User: A phenylalanine sits on a helical face of my target, a bacterial rubrerythrin diiron-binding domain-containing protein, with lysines and acidic residues around it. I have a 70-residue minibinder aimed at that face.

Target sequence: MPSPNQCSIDMLSTALEMEEKGKAFYQKARGSCRNPQCQEIFSALMEDEVIHTARIKQIHNKLTSGKCWTGDWESIKGFSGDPDLLFRNLAGKGGKKIKAKTTDLEAVDIGLDLESASVKFYQEHRARATDPIEAAFLDQMILEESGHWKALKDTRYYLTDPEGWFMEKERAGLDGV

Starting binder: ESEEEEKIIKDILEKVLRILRFNKKINTKIDDDDIFQLKMIIKSDTGGNPKAYKKLSFLISFLIFYFNNS

The predicted pose of the binder on its target:
């Protein structure tokens, strides 16, 4: 049955490259960044891309060996499982106003474009998925890549309007208390 | 008719220029990793339209060549 799985194998090959190149970008962005909160968000995204690579490699190896989709990928958990929680931890540790550099904003904007492309890639394949385990994998990848996009969007907000960002996080913290 | 297409092309070119400017500022050249990312962005934003993809791919390859050799 390699023919029915060949679209999945091709998708996973592209996804693997996409995740590895995304990791490479965030590594480059972290190295160029001097803002500590930018450094931490890029590190977290980088680590999450490593987790994604591991999931994709596991499934890819199974399908290329002639095996079927399994749910084993679910055991390879992301950095926090919740990108919003990661960002809140960064925010809770100081709330310092650090002026953004142009390169920090450019890196965040590039990251937003990459994550948007990743979300669209998985969404397109999700629309064609017929195996329910593959569909669940793609749904989870869409969720996690969308979380990456949201974390970068929030980081951009912080870099351009830290006063507004800080006020919103205090308001959200009051609701959580 | 093609006004929507021109907007998509302009938006893609701005994304490409952002990557070029970022790499210039950190003293790195555009490499195969960056080229793969650019191709994924083009495919995503054009919806996989082969004609738009080919047209943008050619233009972007020229810009990368110019940038790396300037």
């Amino acid at each position: 049955m390699p023919s029915p799985n060949q679209c999945s194998i091709d998708m996973l090959s592209t996804a693997l490259e996409m995740e590895e190149k995304g990791k490479a970008f965030y590594q480059k962005a972290r190295g160029s960044c001097r803002n500590p909160q930018c450094q931490e968000i890029f590190s977290a995204l980088m680590e999450d891309e490593v987790i994604h690579t591991a999931r994709i490699k596991q499934i890819h190896n199974k399908l290329t060996s002639g095996k079927c989709w399994t749910g084993d990928w679910e055991s390879i958990k992301g950095f926090s499982g919740d990108p919003d929680l990661l960002f809140r931890n960064l925010a809770g540790k100081g709330g310092k106003k650090i002026k953004a550099k142009t390169t920090d904003l450019e890196a965040v904007d590039i990251g937003l474009d990459l994550e948007s492309a990743s979300v669209k890639f998985y969404q397109e394949h999700r629309a064609r998925a017929t195996d329910p385990i593959e569909a669940a994998f793609l749904d989870q990848m869409i969720l996690e890549e969308s979380g990456h996009w949201k974390a970068l969007k929030d980081t951009r907000y912080y870099l351009t309007d830290p006063e507004g960002w800080f006020m919103e996080k205090e308001r959200a913290g009051l609701d959580g208390v | 008719e093609s006004e929507e297409e021109e907007k998509i092309i302009k938006d893609i070119l701005e994304k490409v220029l952002r990557i070029l400017r970022f790499n210039k500022k950190i003293n790195t050249k555009i490499d195969d990793d960056d080229i793969f990312q650019l191709k994924m962005i083009i495919k995503s934003d054009t919806g996989g339209n082969p004609k738009a993809y080919k047209k943008l791919s050619f233009l972007i390859s020229f810009l990368i060549f110019y940038f790396n050799n300037s």

How do they fit together?

Expert: That phenylalanine is the target's F25, which joins M18, I110, L114 and A117 in a nonpolar patch bordered by K21, K28, E106, D113 and K120. The binder lays its first two helices across it. Every structure and outcome here is a computational prediction, and none has been measured. Each variant is compared with the working design, the best one so far.

User: What happens with F36->H, Q37->E and M40->Y in the binder's second helix?

Expert: F36 rests against the target's E17, M18 and K21. Q37 touches target K21 and L114 and hydrogen-bonds to the K21 backbone, while M40 meets target M18 and F121. The modelled interface deteriorates sharply, and the starting design stays. No reliable pose emerges. Adding polar groups over a nonpolar patch may be costly, but the three mutations cannot be judged separately.

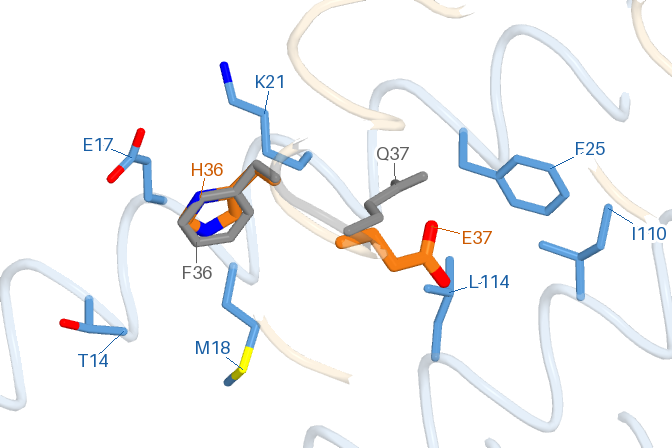
Q37->E and F36->H are overlaid on the earlier design's pose near target M18, K21 and L114, with old side chains gray, new ones orange and target residues blue. These views use one predicted model apiece and draw its polar contacts as dashes; a bond that most other predictions lack is treated as absent in the text.

User: How about K15->R and R18->N in the first helix?

Expert: K15 leans on the target's D113, and R18 forms a salt bridge with D113 while lying against target D109 and I110. Here the modelled interface deteriorates severely, leaving no dependable placement, so the pair is dropped. Asparagine is short and neutral and could not keep that salt bridge, though K15->R may contribute too.

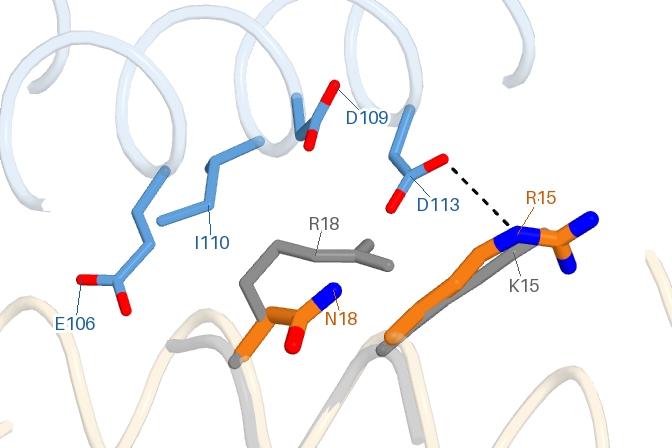
R18->N and K15->R are shown with target D109, I110 and D113.

User: And two tyrosines, R21->Y and I26->Y?

Expert: Both are in the first helix, where R21 only grazes the target's E106 and I26 sits against target K28 and S32. A large deterioration of the modelled interface rules this variant out. Its pose is uncertain, so crowding by one or both rings is only a guess.

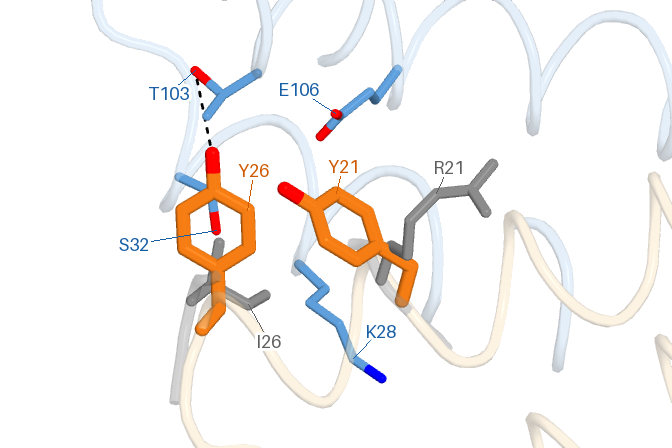
I26->Y and R21->Y appear beside target K28, S32 and E106.

User: What about K15->R with I41->L?

Expert: K15 contacts the target's D113, and I41, in the second helix, contacts target L114. The modelled interface plainly deteriorates, and neither mutation is kept. Both are chemically conservative, and with no trustworthy pose the loss goes unexplained. K15->R has now featured in two poorer variants, but never alone.

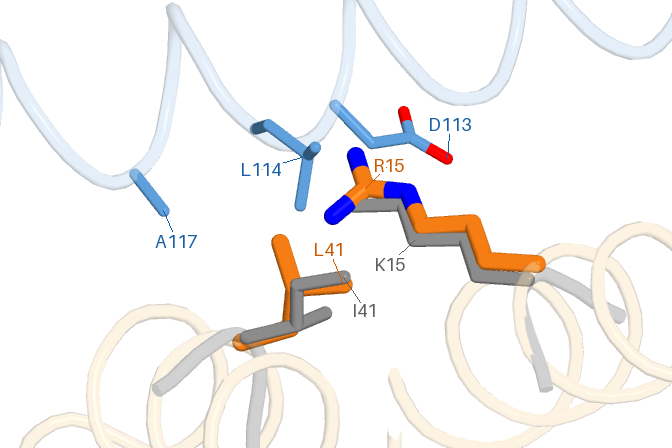
I41->L and K15->R are drawn with target D113, L114 and A117.

User: What does M40->Q do by itself?

Expert: M40 reaches the target's M18 and F121. The modelled interface holds about steady, and the working design keeps methionine. Glutamine retains the M18 contact and loses F121, suggesting that the latter matters little at this stage.

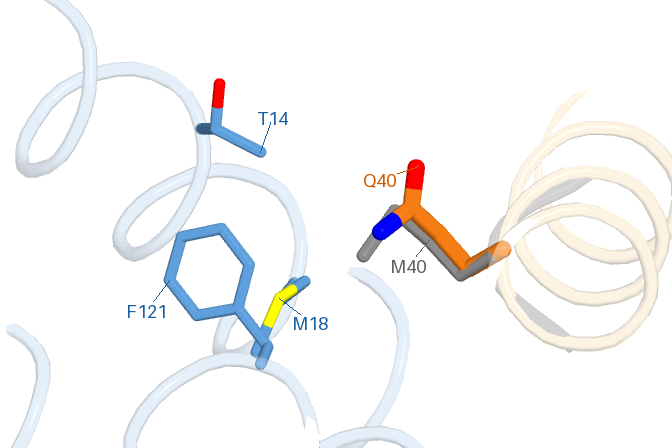
M40->Q is shown near target M18 and F121.

User: And Q37->L?

Expert: Q37 lies between the target's K21 and L114, with its hydrogen bond to the K21 backbone. The modelled interface improves greatly, and this becomes the working design. Leucine gives up the hydrogen bond but touches both residues, and the binder's M40 gains contacts with target L114 and A117. Burying an amide means stripping away its water, so a hydrocarbon side chain probably suits this greasy spot better.

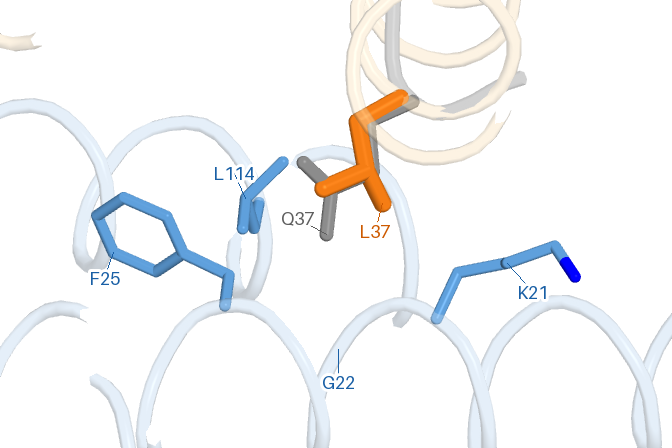
Q37->L is shown among target K21, F25 and L114.

User: Suppose we combine F22->L, D33->F and S44->I.

Expert: F22, in the first helix, nestles among the target's F25, A29, T103, E106, A107 and I110. In the second helix, D33 pairs with target K21 and S44 touches target A117. The modelled interface deteriorates badly, and the set is discarded. There is no convincing pose to inspect. Shrinking a well-surrounded ring, removing a salt bridge and adding bulk opposite A117 could each do harm.

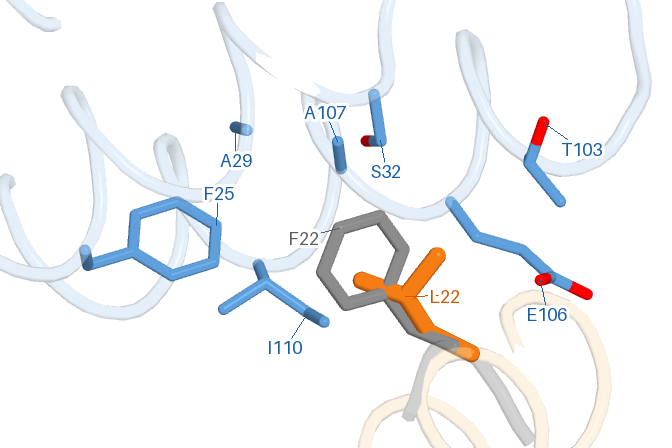
F22->L is shown with target F25, A29, A107 and I110.

User: What about I26->L?

Expert: I26 rests on the target's K28 and S32. This leaves the modelled interface essentially unchanged, so isoleucine stays. Leucine touches the same two residues, and the position seems indifferent to where a side chain of this size branches.

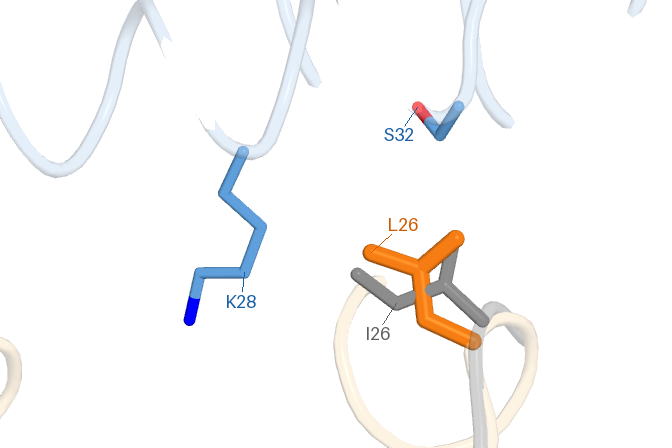
I26->L is drawn against target K28 and S32.

User: How do L38->M and I41->F fare?

Expert: In the second helix, L38 has no lasting contact with the target, while I41 now touches target D113 and L114. The modelled interface clearly improves, and both mutations enter the working design. F41 keeps those contacts and extends to target A117, and the binder's L37 trades target K21 for F25. The broader ring plausibly covers more nonpolar surface. M38 still makes no steady contact, but an indirect contribution cannot be excluded.

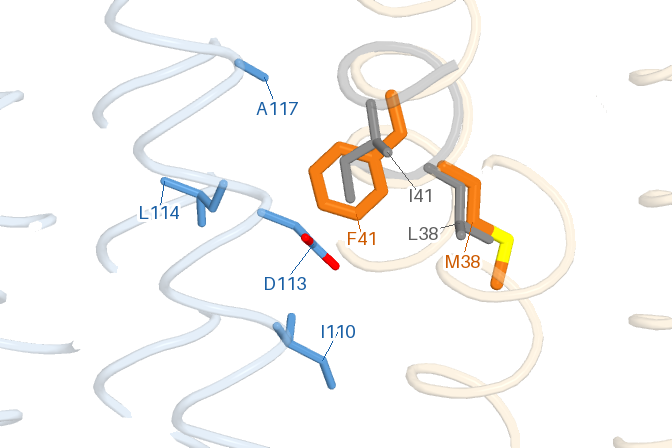
I41->F and L38->M are shown with target D113, L114 and A117.

User: What about F22->A, K25->T and D34->Y?

Expert: F22 lies against the target's F25, A29, A107 and I110. K25, in the first helix, touches target T103, hydrogen-bonds to T102 and forms a salt bridge with E106. D34, in the second, pairs with target K28. The modelled interface deteriorates drastically, with no reliable pose, and the working design stands. Alanine would leave a hollow where the ring sat, though the variant also removes two salt bridges.

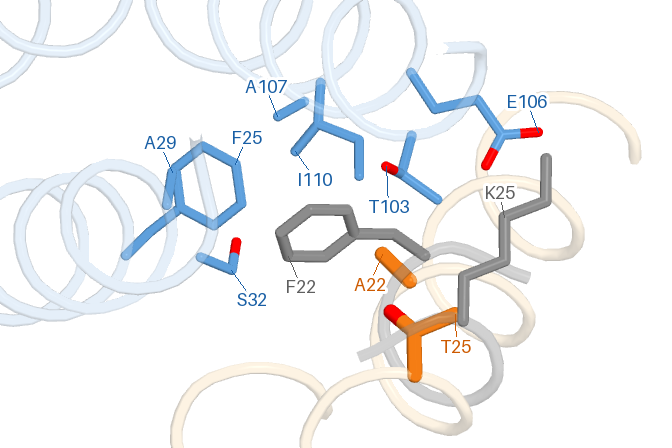
F22->A and K25->T appear with target F25, T103, E106 and I110.

User: And K25->H with D34->S?

Expert: These again replace the binder's partners for target E106 and K28. The modelled interface stays about level, and the mutations are not adopted. H25 touches target T103 and hydrogen-bonds to E106. S34 hardly reaches target K28, which pairs with the binder's D31 instead, and the binder's R21 loses a salt bridge to E106. These charge pairs seem replaceable, which casts more suspicion on F22->A in the previous variant without proving it responsible.

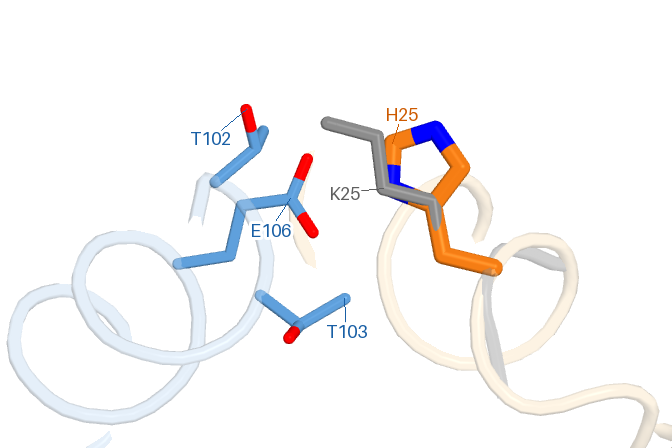
K25->H is shown beside target T102, T103 and E106.

User: What if we make R21->M and K25->L?

Expert: Both R21 and K25 form salt bridges with the target's E106, and K25 also contacts target T102 and T103. There is little change in the modelled interface, so the working design keeps both charges. M21 only brushes E106, and L25 lies against the two threonines. The binder's R18 picks up a salt bridge with E106, which may compensate.

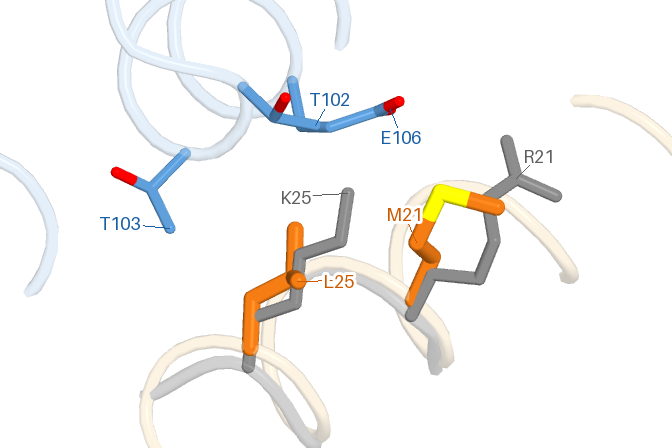
K25->L and R21->M are drawn with target T102, T103 and E106.

User: And R21->K alone?

Expert: R21 pairs with the target's E106. The modelled interface neither improves nor deteriorates appreciably, and arginine stays. Lysine scarcely reaches E106, while the binder's F22 adds a contact with target T103. This salt bridge again looks dispensable.

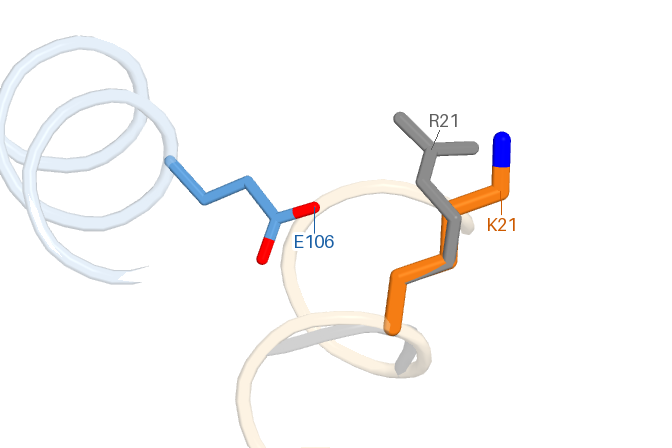
R21->K is shown next to target E106.

User: What happens with E1->M, S44->A and I64->V?

Expert: E1, at the binder's tip, and I64, in its third helix, have no steady target contacts. S44 touches the target's A117. The modelled interface improves distinctly, and all three are carried forward. A44 still meets A117, and the binder's D45 regains the salt bridge with target K120 that it had at the start. Alanine favors helices and offers a methyl group to a nonpolar neighbor, making it a plausible cause, but the two other mutations may share the credit.

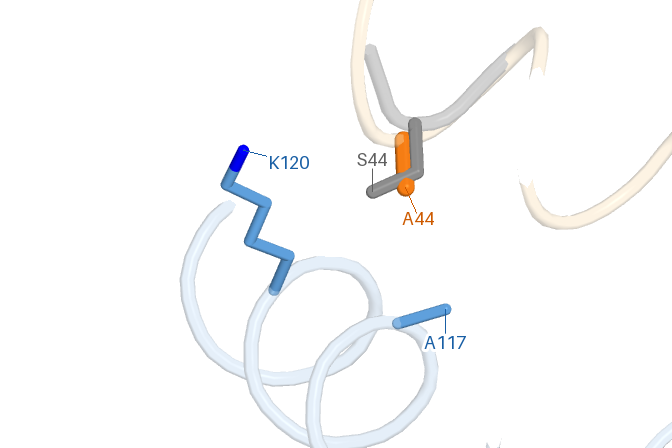
S44->A is shown near target A117 and K120.

User: What about T28->S, D34->P and L37->F?

Expert: The binder's T28, in a loop, grazes target K28, with which D34 forms a salt bridge. L37 now contacts target K21, F25 and L114. The modelled interface plainly deteriorates, and the variant is set aside. S28 hydrogen-bonds to target K28, but P34 has no steady contact and F37 misses F25. The binder's first helix also loses contacts with target T102 and E106, despite a few gains, including a salt bridge from binder K43 to target E124. Since S34 was tolerated, the missing aspartate is an unlikely sole cause. Proline may disturb the helix, or the ring may fit less well than leucine.

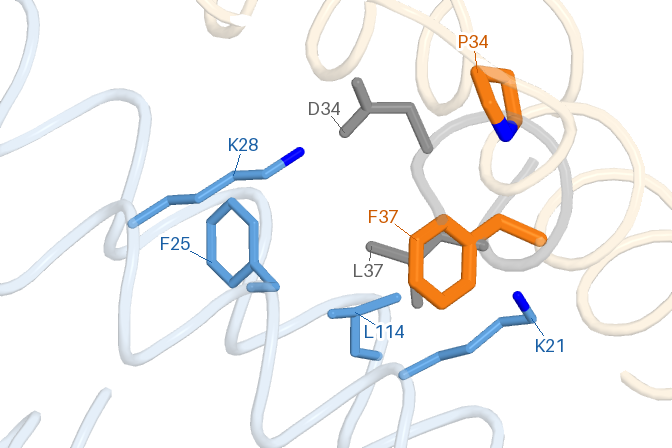
L37->F and D34->P are shown with target K21, F25, K28 and L114.

User: Which design comes out best overall?

Expert: The one carrying E1->M, Q37->L, L38->M, I41->F, S44->A and I64->V. Its modelled interface is greatly improved over the start and is predicted with confidence.

Final binder: MSEEEEKIIKDILEKVLRILRFNKKINTKIDDDDIFLMKMFIKADTGGNPKAYKKLSFLISFLVFYFNNS

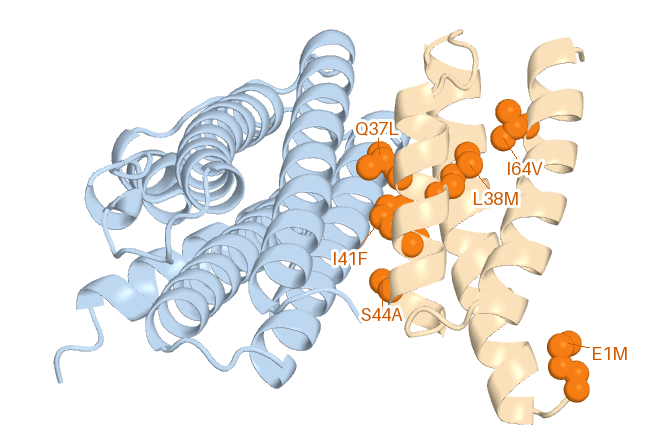
The whole final complex is shown with the target pale blue, the binder pale orange and side chains that differ from the start as orange spheres.

User: So what does this target want from a binder?

Expert: The predictions favor nonpolar side chains fitted to the patch around the target's F25, I110, L114 and A117. The firmest evidence is for leucine at binder position 37. Phenylalanine at 41 and a small alanine at 44 also look favorable, though each arrived with other mutations. The binder's F22, against target F25 and I110, and F36, against target M18 and K21, appear worth keeping, as does R18 opposite target D113. Variants replacing them fared much worse, always with other changes present.

The rim is more forgiving. Binder positions 21, 25 and 34 can give up their salt bridges at little predicted cost, 26 accepts leucine and 40 tolerated glutamine. The predictions argue against a polar side chain at 37 and, more tentatively, against shrinking F22, adding bulk at 44 or placing proline at 34.